User: How can an antibody grip a mostly helical surface where glutamates, which favor water or a polar partner, lie beside small hydrophobic patches? The target is a DUF3253 domain-containing protein from an Anaerolineales bacterium.

Target sequence: MSSKKYTKKISDEEVRETILQMCSAAGTDSSVKPEDIAIEIYPEEWQSVLKRVRLFAKQLALTNEIEILRKGQPVDPNDFKGLIRLRVTEAFLNGDNERANLSIA

Starting Fv: VH: QVHLVQSGAEVKEPGSSVTVSCKASGGTSGFYTFSWVRQAPGQGLEWMGGINNLFGTTTSAQRFQGRVTFTADESTTTVYMDLSSLRSDDTAVYYCARINFGRGKRSRGLDPDDVGSWGQGTLVTVSS VL: EIVMTQSPATLSLSSGERATLSCRASRSVSRFLAWYQQKPGQAPRLLIYDASNRATGFSARFAGSGSGTEFTLTISSLQSEDSAIYYCQQLYLSRPSTFGQGTKVEIK

Predicted structure:
């Protein structure tokens, strides 16, 4: 039997934090594919978390922590389709959007 | 487990530069950063900056901007810290550390020993 | 810059007592907080990551807790080998990091 990885639930907070962490590491001059974030979270079954990654990317864009990009251009977080990339905002990177001071519910 | 081996101690003159190397060996996966942290004699830990493995992007503490450079050589799995315009208060032990920023199942289920590792430290003495 | 403030500066306790170390951040760092143990002449060792996850090689006597701006490291029954300086570090979302000043734990 091949070694089997121990499986635990992936929390909503872990998904959001992975999005922010990878986008912050990329910086404002680059962007991150949702697929790469999903792979970082759950490499063996990354497709199973991709929908959640896209959902939380929308939430983070609505609170101005990231931007959703299509062909390098920001799009409306409430109205996007197809292939997207994610980029951290200057506001988040500089600490202007303190999570303790924001309602994310 | 990853092992970090740093270059040897150095004695430097004020105004010169130093390069400290940190070679990583052992298994590695996921998203991580090589960080540099220094500790002056009898003092606490001071974060200097680092370079991440995914994008090659560097960050540095504001007090070192303009004097410090972080680079990586992927072919040898070695990272470097270059500190210029040395002065006597730069005398310290310089550590490299590798921090795995991964979340979810990869970070929790793959190798808890890989979450954070430190090199042995490199003493840099700047003569007064 | 996010300032990390540790208290107390020195904690002197008898063997077997419960040690409680505090780390406060000047703004929220979520759960992106690590604790390190450093003994004289040695490199720091990762003790706690993500505020509450204990690193390999440390006894269950060590527990981390907290989120946001207030964090605690507890040693439930202090042993002689726990004598060290403990540092907290914020690693908030790949942004510039900072360490606290350290808390020295010593056995009476």
């Amino acid at each position: 039997m091949s070694s089997k990885k121990y499986t635990k639930k992936i929390s909503d907070e872990e998904v959001r934090e992975t999005i922010l962490q990878m986008c912050s590491a990329a910086g404002t001059d680059s962007s991150v594919k949702p697929e790469d974030i999903a792979i970082e979270i759950y490499p063996e079954e990354w497709q199973s978390v991709l929908k959640r990654v896209r959902l939380f990317a929308k939430q983070l864009a609505l609170t101005n922590e990231i931007e959703i990009l299509r062909k390098g251009q920001p799009v409306d977080p409430n109205d996007f389709k197809g292939l997207i990339r994610l980029r951290v905002t200057e506001a988040f990177l500089n600490g202007d959007n303190e999570r303790a001071n924001l309602s994310i519910a | 487990q990853v092992h970090l081996v740093q270059s040897g101690a150095e004695v430097k003159e004020p105004g010169s530069s130093v390069t400290v190397s940190c070679k990583a060996s052992g298994g590695t996966s996921g998203f991580y950063t090589f960080s540099w942290v220094r500790q002056a004699p009898g003092q606490g830990l001071e974060w200097m900056g680092g370079i991440n493995n995914l994008f090659g992007t560097t960050t540095s503490a504001q007090r070192f901007q303009g004097r410090v450079t972080f680079t990586a050589d992927e072919s040898t799995t070695t990272v470097y810290m270059d500190l210029s315009s040395l002065r006597s208060d730069d005398t310290a032990v310089y550590y490299c550390a590798r921090i795995n920023f991964g979340r979810g199942k990869r970070s929790r289920g793959l190798d808890p020993d890989d979450v954070g590792s430190w090199g042995q430290g490199t003493l840099v003495t700047v003569s007064s | 810059e996010i300032v990390m403030t540790q208290s107390p500066a020195t904690l002197s306790l008898s063997s077997g007592e419960r040690a409680t170390l505090s780390c406060r951040a000047s703004r929220s760092v979520s759960r992106f907080l690590a604790w390190y143990q450093q003994k004289p002449g040695q490199a720091p060792r990762l003790l706690i990551y993500d505020a509450s996850n204990r690193a390999t090689g440390f006894s269950a006597r060590f527990a981390g807790s907290g989120s946001g701006t207030e964090f605690t490291l507890t040693i439930s029954s202090l042993q002689s080998e726990d004598s060290a300086i403990y540092y907290c570090q914020q690693l908030y979302l790949s942004r510039p990091s900072t360490f606290g000043q350290g808390t020295k734990v010593e056995i009476k």

Reply: It has to cover the nonpolar patches without leaving buried polar groups unpaired. All structures and outcomes here are model predictions, not measurements. H: and L: mark the binder's heavy and light chains, target residues have no prefix, and numbering is sequential along each chain. Each variant is built on and compared with the template, the best design so far.

User: What does H:N52D/H:T57N do?

Reply: Both original CDR-H2 residues hydrogen-bond to the backbone of A25. Computed binding goes down sharply, and no reliable pose emerges. Aspartate cannot donate a hydrogen bond as asparagine does and adds charge near an acidic target, though either mutation could be responsible.

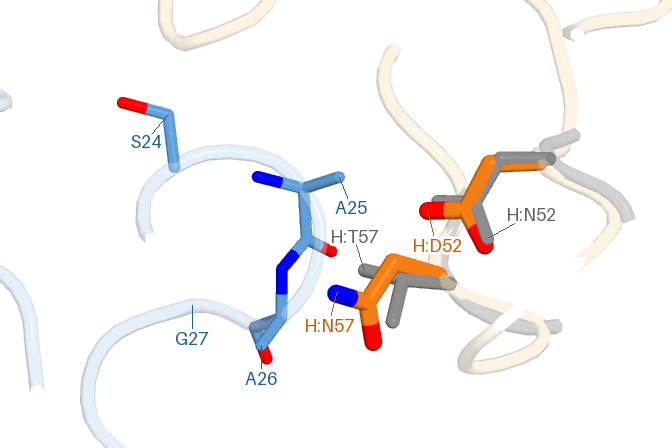
H:N52D/H:T57N near S24, A25 and A26, with old side chains gray, new ones orange and target residues blue. In every panel, a dashed line is a polar contact in that particular model; a bond that most other predictions lack is treated as absent in the text.

User: What about H:R108Y/L:S30R?

Reply: H:R108 in CDR-H3 forms a salt bridge with E14 and bonds to the K9 backbone, while L:S30 in CDR-L1 hydrogen-bonds to E17. The variant is predicted to bind more weakly. Its placement is uncertain, but tyrosine cannot keep the salt bridge, and arginine may be too long to replace serine.

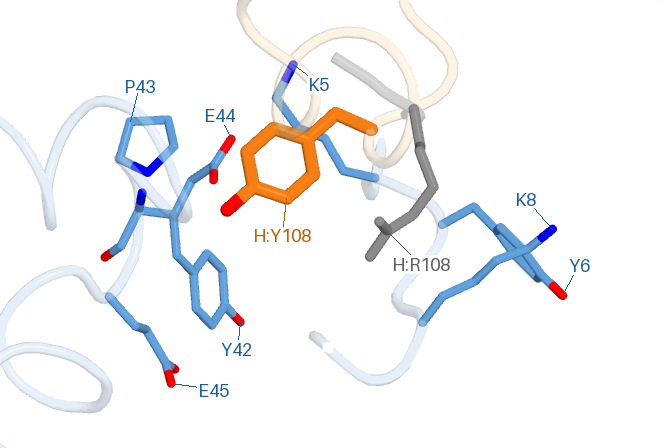
H:R108Y with target residues including K8, Y42 and E44.

User: And H:N52F/H:F101W/L:Y92H/L:L93F?

Reply: H:N52 bonds to A25, and H:F101 in CDR-H3 rests against Q21. In CDR-L3, L:Y92 grazes F92, while L:L93 contacts L20, Q21 and F92 and makes a backbone hydrogen bond to S24. Computed binding drops steeply, with no dependable structure. Three side chains grow, so crowding is plausible.

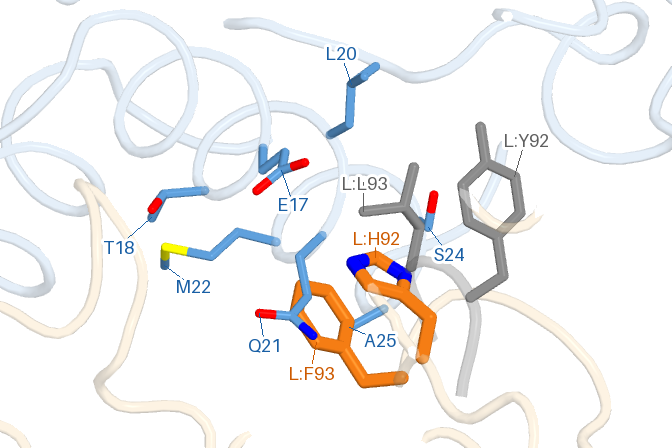
L:Y92H/L:L93F beside L20, Q21 and S24.

User: How does H:F55M/H:R103N fare?

Reply: H:F55 in CDR-H2 covers A25, A26 and V32, and H:R103 in CDR-H3 brushes E14 and E40. This pair is predicted to bind far more weakly and cannot be placed reliably. Flexible methionine may cover the patch less well than a ring, and losing a positive charge may also hurt.

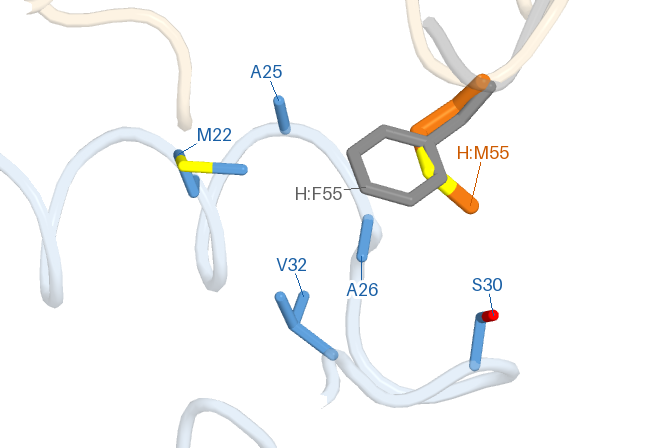
H:F55M with M22, A25, A26 and V32.

User: What happens with H:F101H/L:R27K?

Reply: H:F101 lies against Q21, and L:R27 in CDR-L1 pairs with E98. Computed binding goes up, and this becomes the template. Histidine keeps the Q21 contact, while lysine bonds to the G95 backbone. Elsewhere H:F55 gains M22, and H:F31 loses a backbone hydrogen bond to E40. A polar ring may suit glutamine better, but neither mutation is tested alone.

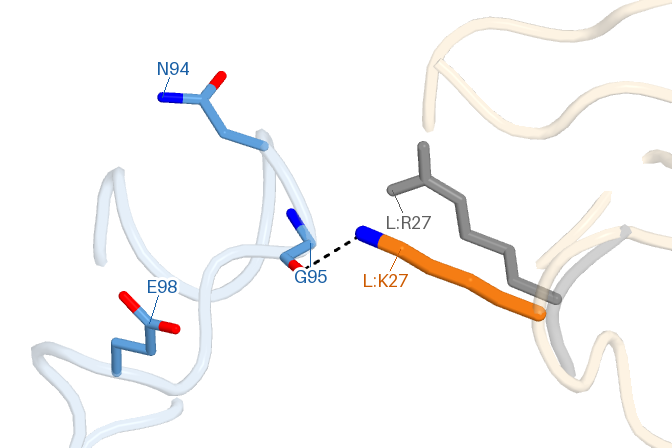
L:R27K near N94, G95 and E98.

User: What about H:F55W/L:S94G?

Reply: H:F55 covers M22, A25, A26 and V32. L:S94 in CDR-L3 bonds to the Q21 backbone and contacts Q21, S24 and A25. The prediction is weaker binding. Tryptophan adds target S30, but glycine only skims S24, the pose shifts, and L:L93 loses E17 and L20. The larger ring or a looser CDR-L3 could be unseating the binder.

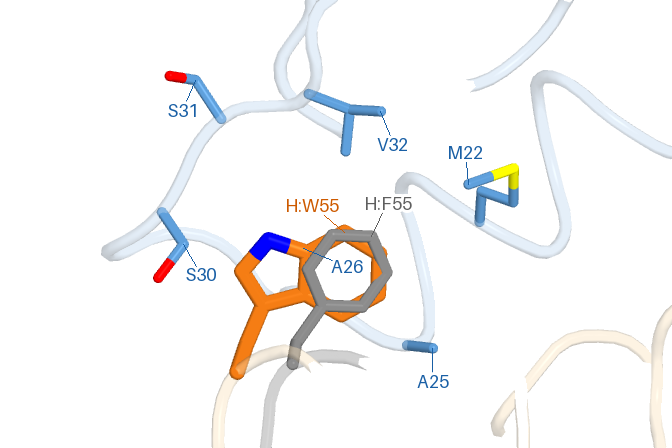
H:F55W with target M22, A25, S30 and V32.

User: And H:F31N/H:K105Y/L:F32K/L:L93Y?

Reply: H:F31 in CDR-H1 contacts Q21, M22, A25 and E40, and H:K105 in CDR-H3 grazes K8, E14 and I41. L:F32 in CDR-L1 rests on E17, while L:L93 meets E17, L20, Q21 and S24. The variant is predicted to bind more tightly, so all four mutations carry forward.

In a shifted pose, H:N31 hydrogen-bonds to Q21 and E40, H:Y105 makes only light contacts, L:K32 stays on E17, and L:Y93 lies against F92 and G95. H:N52 and L:S94 lose their hydrogen bonds. Matching polar with polar and ring with ring may explain the gain, which belongs to the whole set.

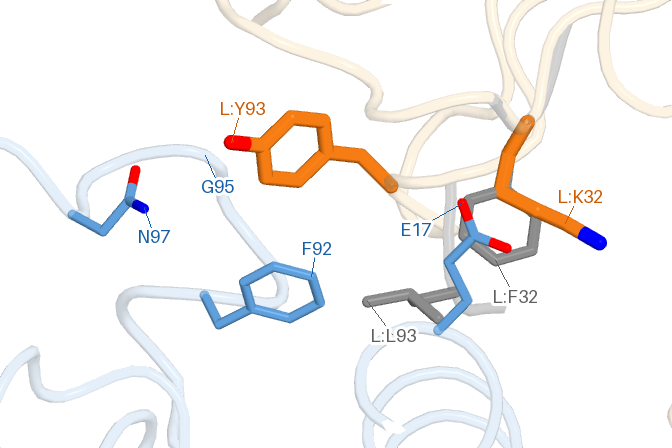
L:F32K/L:L93Y near E17, F92 and G95.

User: What does H:R103K/H:R106L do?

Reply: Within CDR-H3, H:R103 just reaches E14, and H:R106 has no lasting contact. Computed binding is essentially unchanged, and the template stays. Lysine still brushes E14 and leucine grazes K8, so probably little is at stake in this pose.

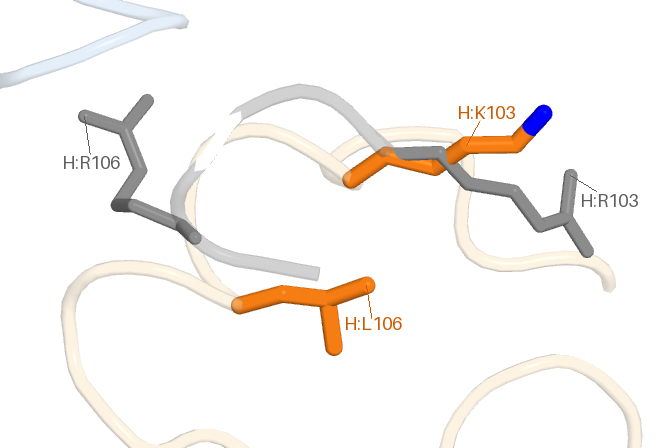
H:R103K/H:R106L, with no target residue close enough to draw.

User: How about L:S94K/L:R95V?

Reply: L:S94 now only skims S24 and target L93. Its neighbor L:R95 forms a salt bridge with E90, leans on target L93 and hydrogen-bonds to N94. Computed binding goes down a long way. Both new residues make only glancing contacts, the pose moves, and CDR-L1 loses contacts with E17. The likeliest cause is that valine lacks arginine's reach and charge, though the lysine may contribute.

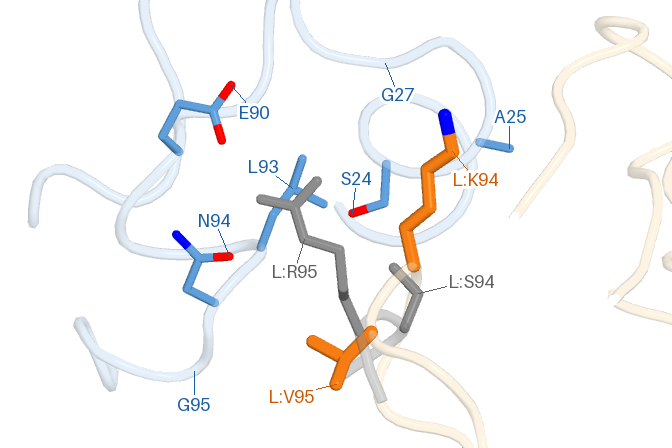
L:S94K/L:R95V with target S24, E90, L93 and N94.

User: And H:F55V/L:S30A?

Reply: H:F55 covers the patch around M22 and V32, and L:S30 hydrogen-bonds to E17. Much weaker binding is predicted, without a trustworthy pose. Valine probably cannot span the patch, and alanine has no hydroxyl to offer E17.

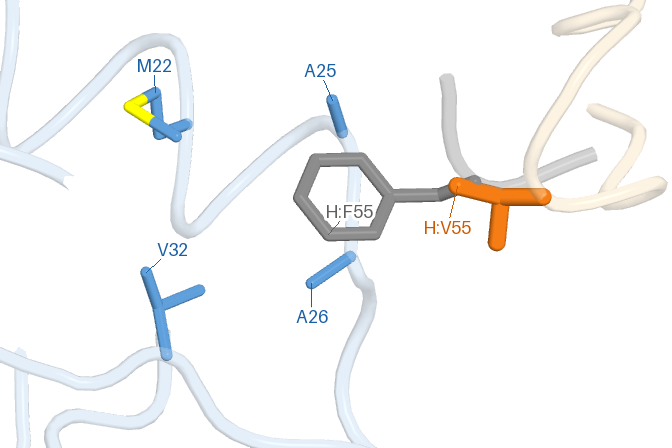
H:F55V beside M22, A25, A26 and V32.

User: What comes of H:N31Q/H:Y105F?

Reply: H:N31 bonds to Q21 and E40, while H:Y105 brushes T7, K8, I10, I41 and E44. Although both mutations are conservative, computed binding falls sharply. No clear pose is available to explain it. An extra methylene may misplace the amide, or the tyrosine hydroxyl may matter more than its contacts suggest.

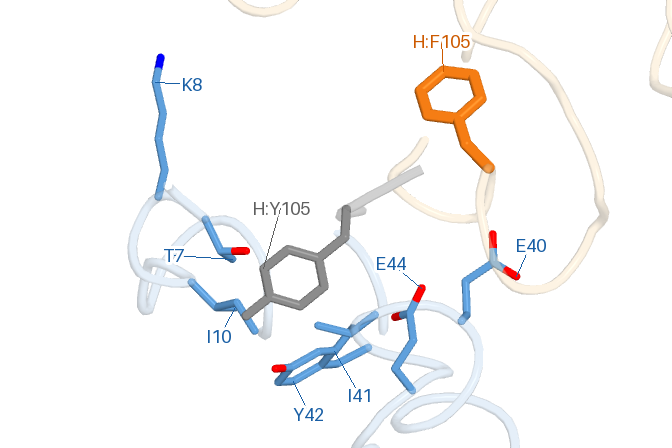
H:Y105F among T7, K8, I10, I41 and E44.

User: What about H:Y105T/L:Y92V?

Reply: H:Y105 has those same light contacts, and L:Y92 now sits against L20 and F92. Computed binding goes down. Neither smaller residue holds on to the target. As the pose shifts, L:K32 and L:Y93 bond to E17, but L:K27 and L:S30 lose their hydrogen bonds. The new bonds apparently do not make up for the losses.

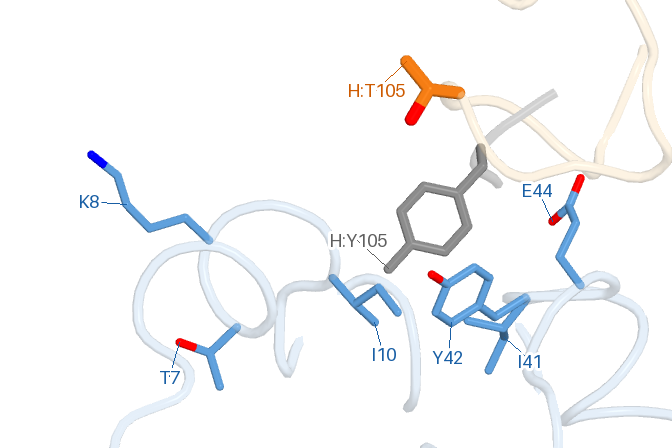
H:Y105T with K8, I10, I41 and Y42.

User: How does H:G104Y/H:Y105V/L:K27H/L:Y93S fare?

Reply: H:G104 grazes E40 and I41 next to the loosely placed H:Y105. L:K27 bonds to the G95 backbone, and L:Y93 covers F92 and G95. This variant is predicted to bind much more weakly. In an altered pose, H:Y104 meets P43 and L:S93 bonds to E17 while touching F92, but H:V105 and L:H27 disengage, and L:Y92 leaves L20 and F92. Disrupted light-chain packing may outweigh the gains.

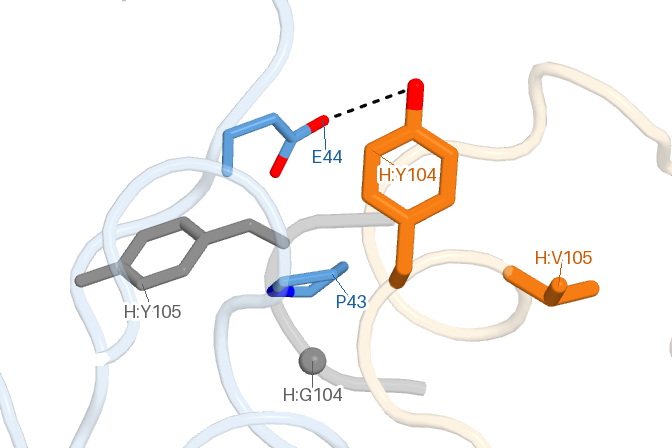
H:G104Y/H:Y105V near P43 and E44.

User: And H:N52S/H:H101S/H:R106Y/L:R31K?

Reply: H:N52 rests on A25 and H:H101 on Q21. H:R106 has no stable partner, and L:R31 in CDR-L1 makes a backbone hydrogen bond to E17. Computed binding goes down heavily, leaving the pose unresolved. The two serines may leave gaps over the helix, but the four effects cannot be separated.

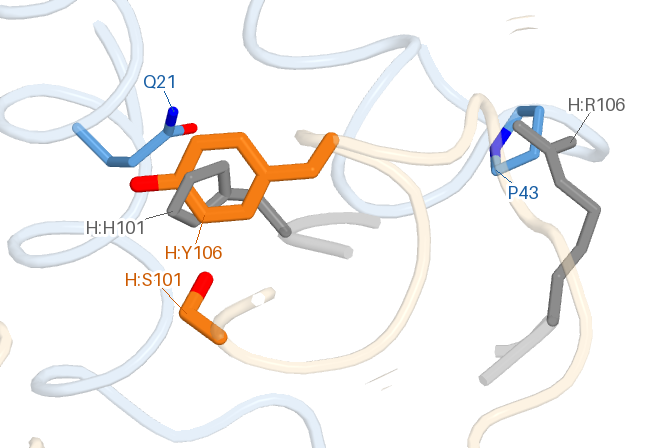
H:H101S/H:R106Y with Q21 and P43.

User: What does H:R106K/H:S107G do?

Reply: Neither CDR-H3 residue has a steady hold on the target. Tighter binding is predicted, making this the template. H:K106 remains free and H:G107 only brushes Y42 and E44. However, the pose shifts, H:R103 forms a salt bridge with E14, and H:R108 settles against I10 and Y42. Glycine may allow a loop shape that positions those neighbors better, although its effect is not isolated.

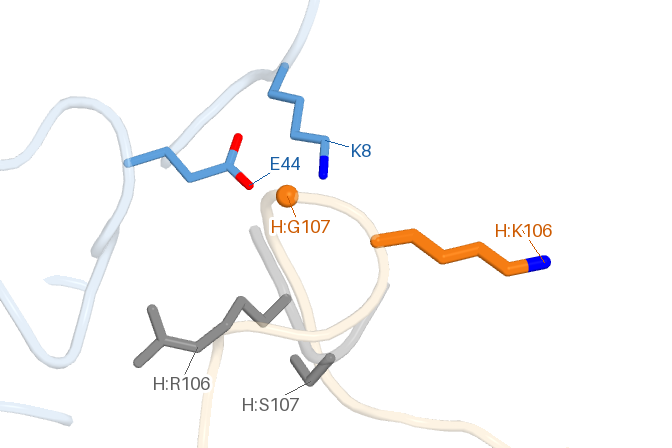
H:R106K/H:S107G near K8 and E44.

User: What about H:R108G/H:L110G/L:K27R/L:Y93L?

Reply: H:R108 engages I10, Y42 and E14, while nearby H:L110 has no lasting contact. L:K27 bonds to G95, and L:Y93 covers F92 and G95. Computed binding goes far down. Neither glycine holds the target, L:R27 only grazes N94, and L:L93 meets Q21 and F92. The pose shifts and L:S30 loses E17. Removing H:R108 is a plausible cause, as are a floppier loop and the two light-chain reversions.

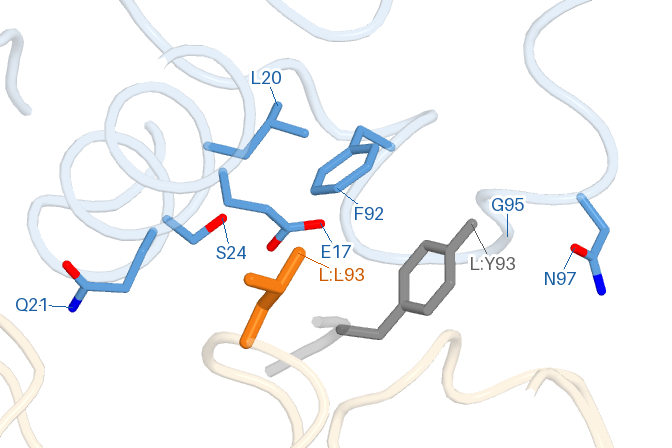
L:Y93L with L20, Q21, F92 and G95.

User: Which design is best overall?

Reply: The one carrying H:F31N/H:F101H/H:K105Y/H:R106K/H:S107G and L:R27K/L:F32K/L:L93Y. It is predicted to bind far more tightly than the starting Fv, and its interface is modelled with confidence.

Final Fv: VH: QVHLVQSGAEVKEPGSSVTVSCKASGGTSGNYTFSWVRQAPGQGLEWMGGINNLFGTTTSAQRFQGRVTFTADESTTTVYMDLSSLRSDDTAVYYCARINHGRGYKGRGLDPDDVGSWGQGTLVTVSS VL: EIVMTQSPATLSLSSGERATLSCRASKSVSRKLAWYQQKPGQAPRLLIYDASNRATGFSARFAGSGSGTEFTLTISSLQSEDSAIYYCQQLYYSRPSTFGQGTKVEIK

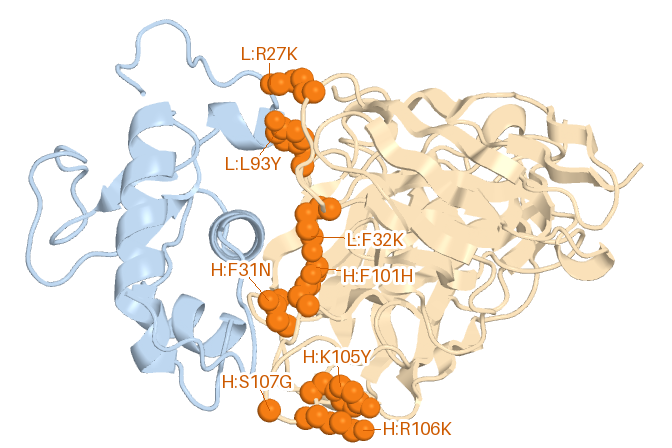
The whole final complex, with the target pale blue, the binder pale orange and side chains that differ from the start as orange spheres.

User: So what does this target want from a binder?

Reply: The predictions favor aromatic rings on its nonpolar patches: H:F55 over M22, A25, A26 and V32, L:Y92 on L20 and F92, and L:Y93 on F92 and G95. They also favor matched partners for the glutamates: arginines H:R103 and H:R108 for E14, L:R95 for E90, the small hydroxyl of L:S30 for E17, and the short amide of H:N31 for E40 as well as Q21. H:H101 adds a polar ring on Q21, H:N52 and H:T57 fit closely around A25, and L:K27 reaches the G95 backbone. Flexibility at H:G107 may help seat CDR-H3.

The predictions argue against replacing H:F55 with a larger or nonaromatic residue, shrinking the CDR-L3 tyrosines, removing H:R108 or L:R95, or resizing the short hydrogen-bonding side chains. Simply introducing a basic residue is no guarantee, despite the acidic surface. Because every variant combines mutations, each of these position-level preferences remains an inference.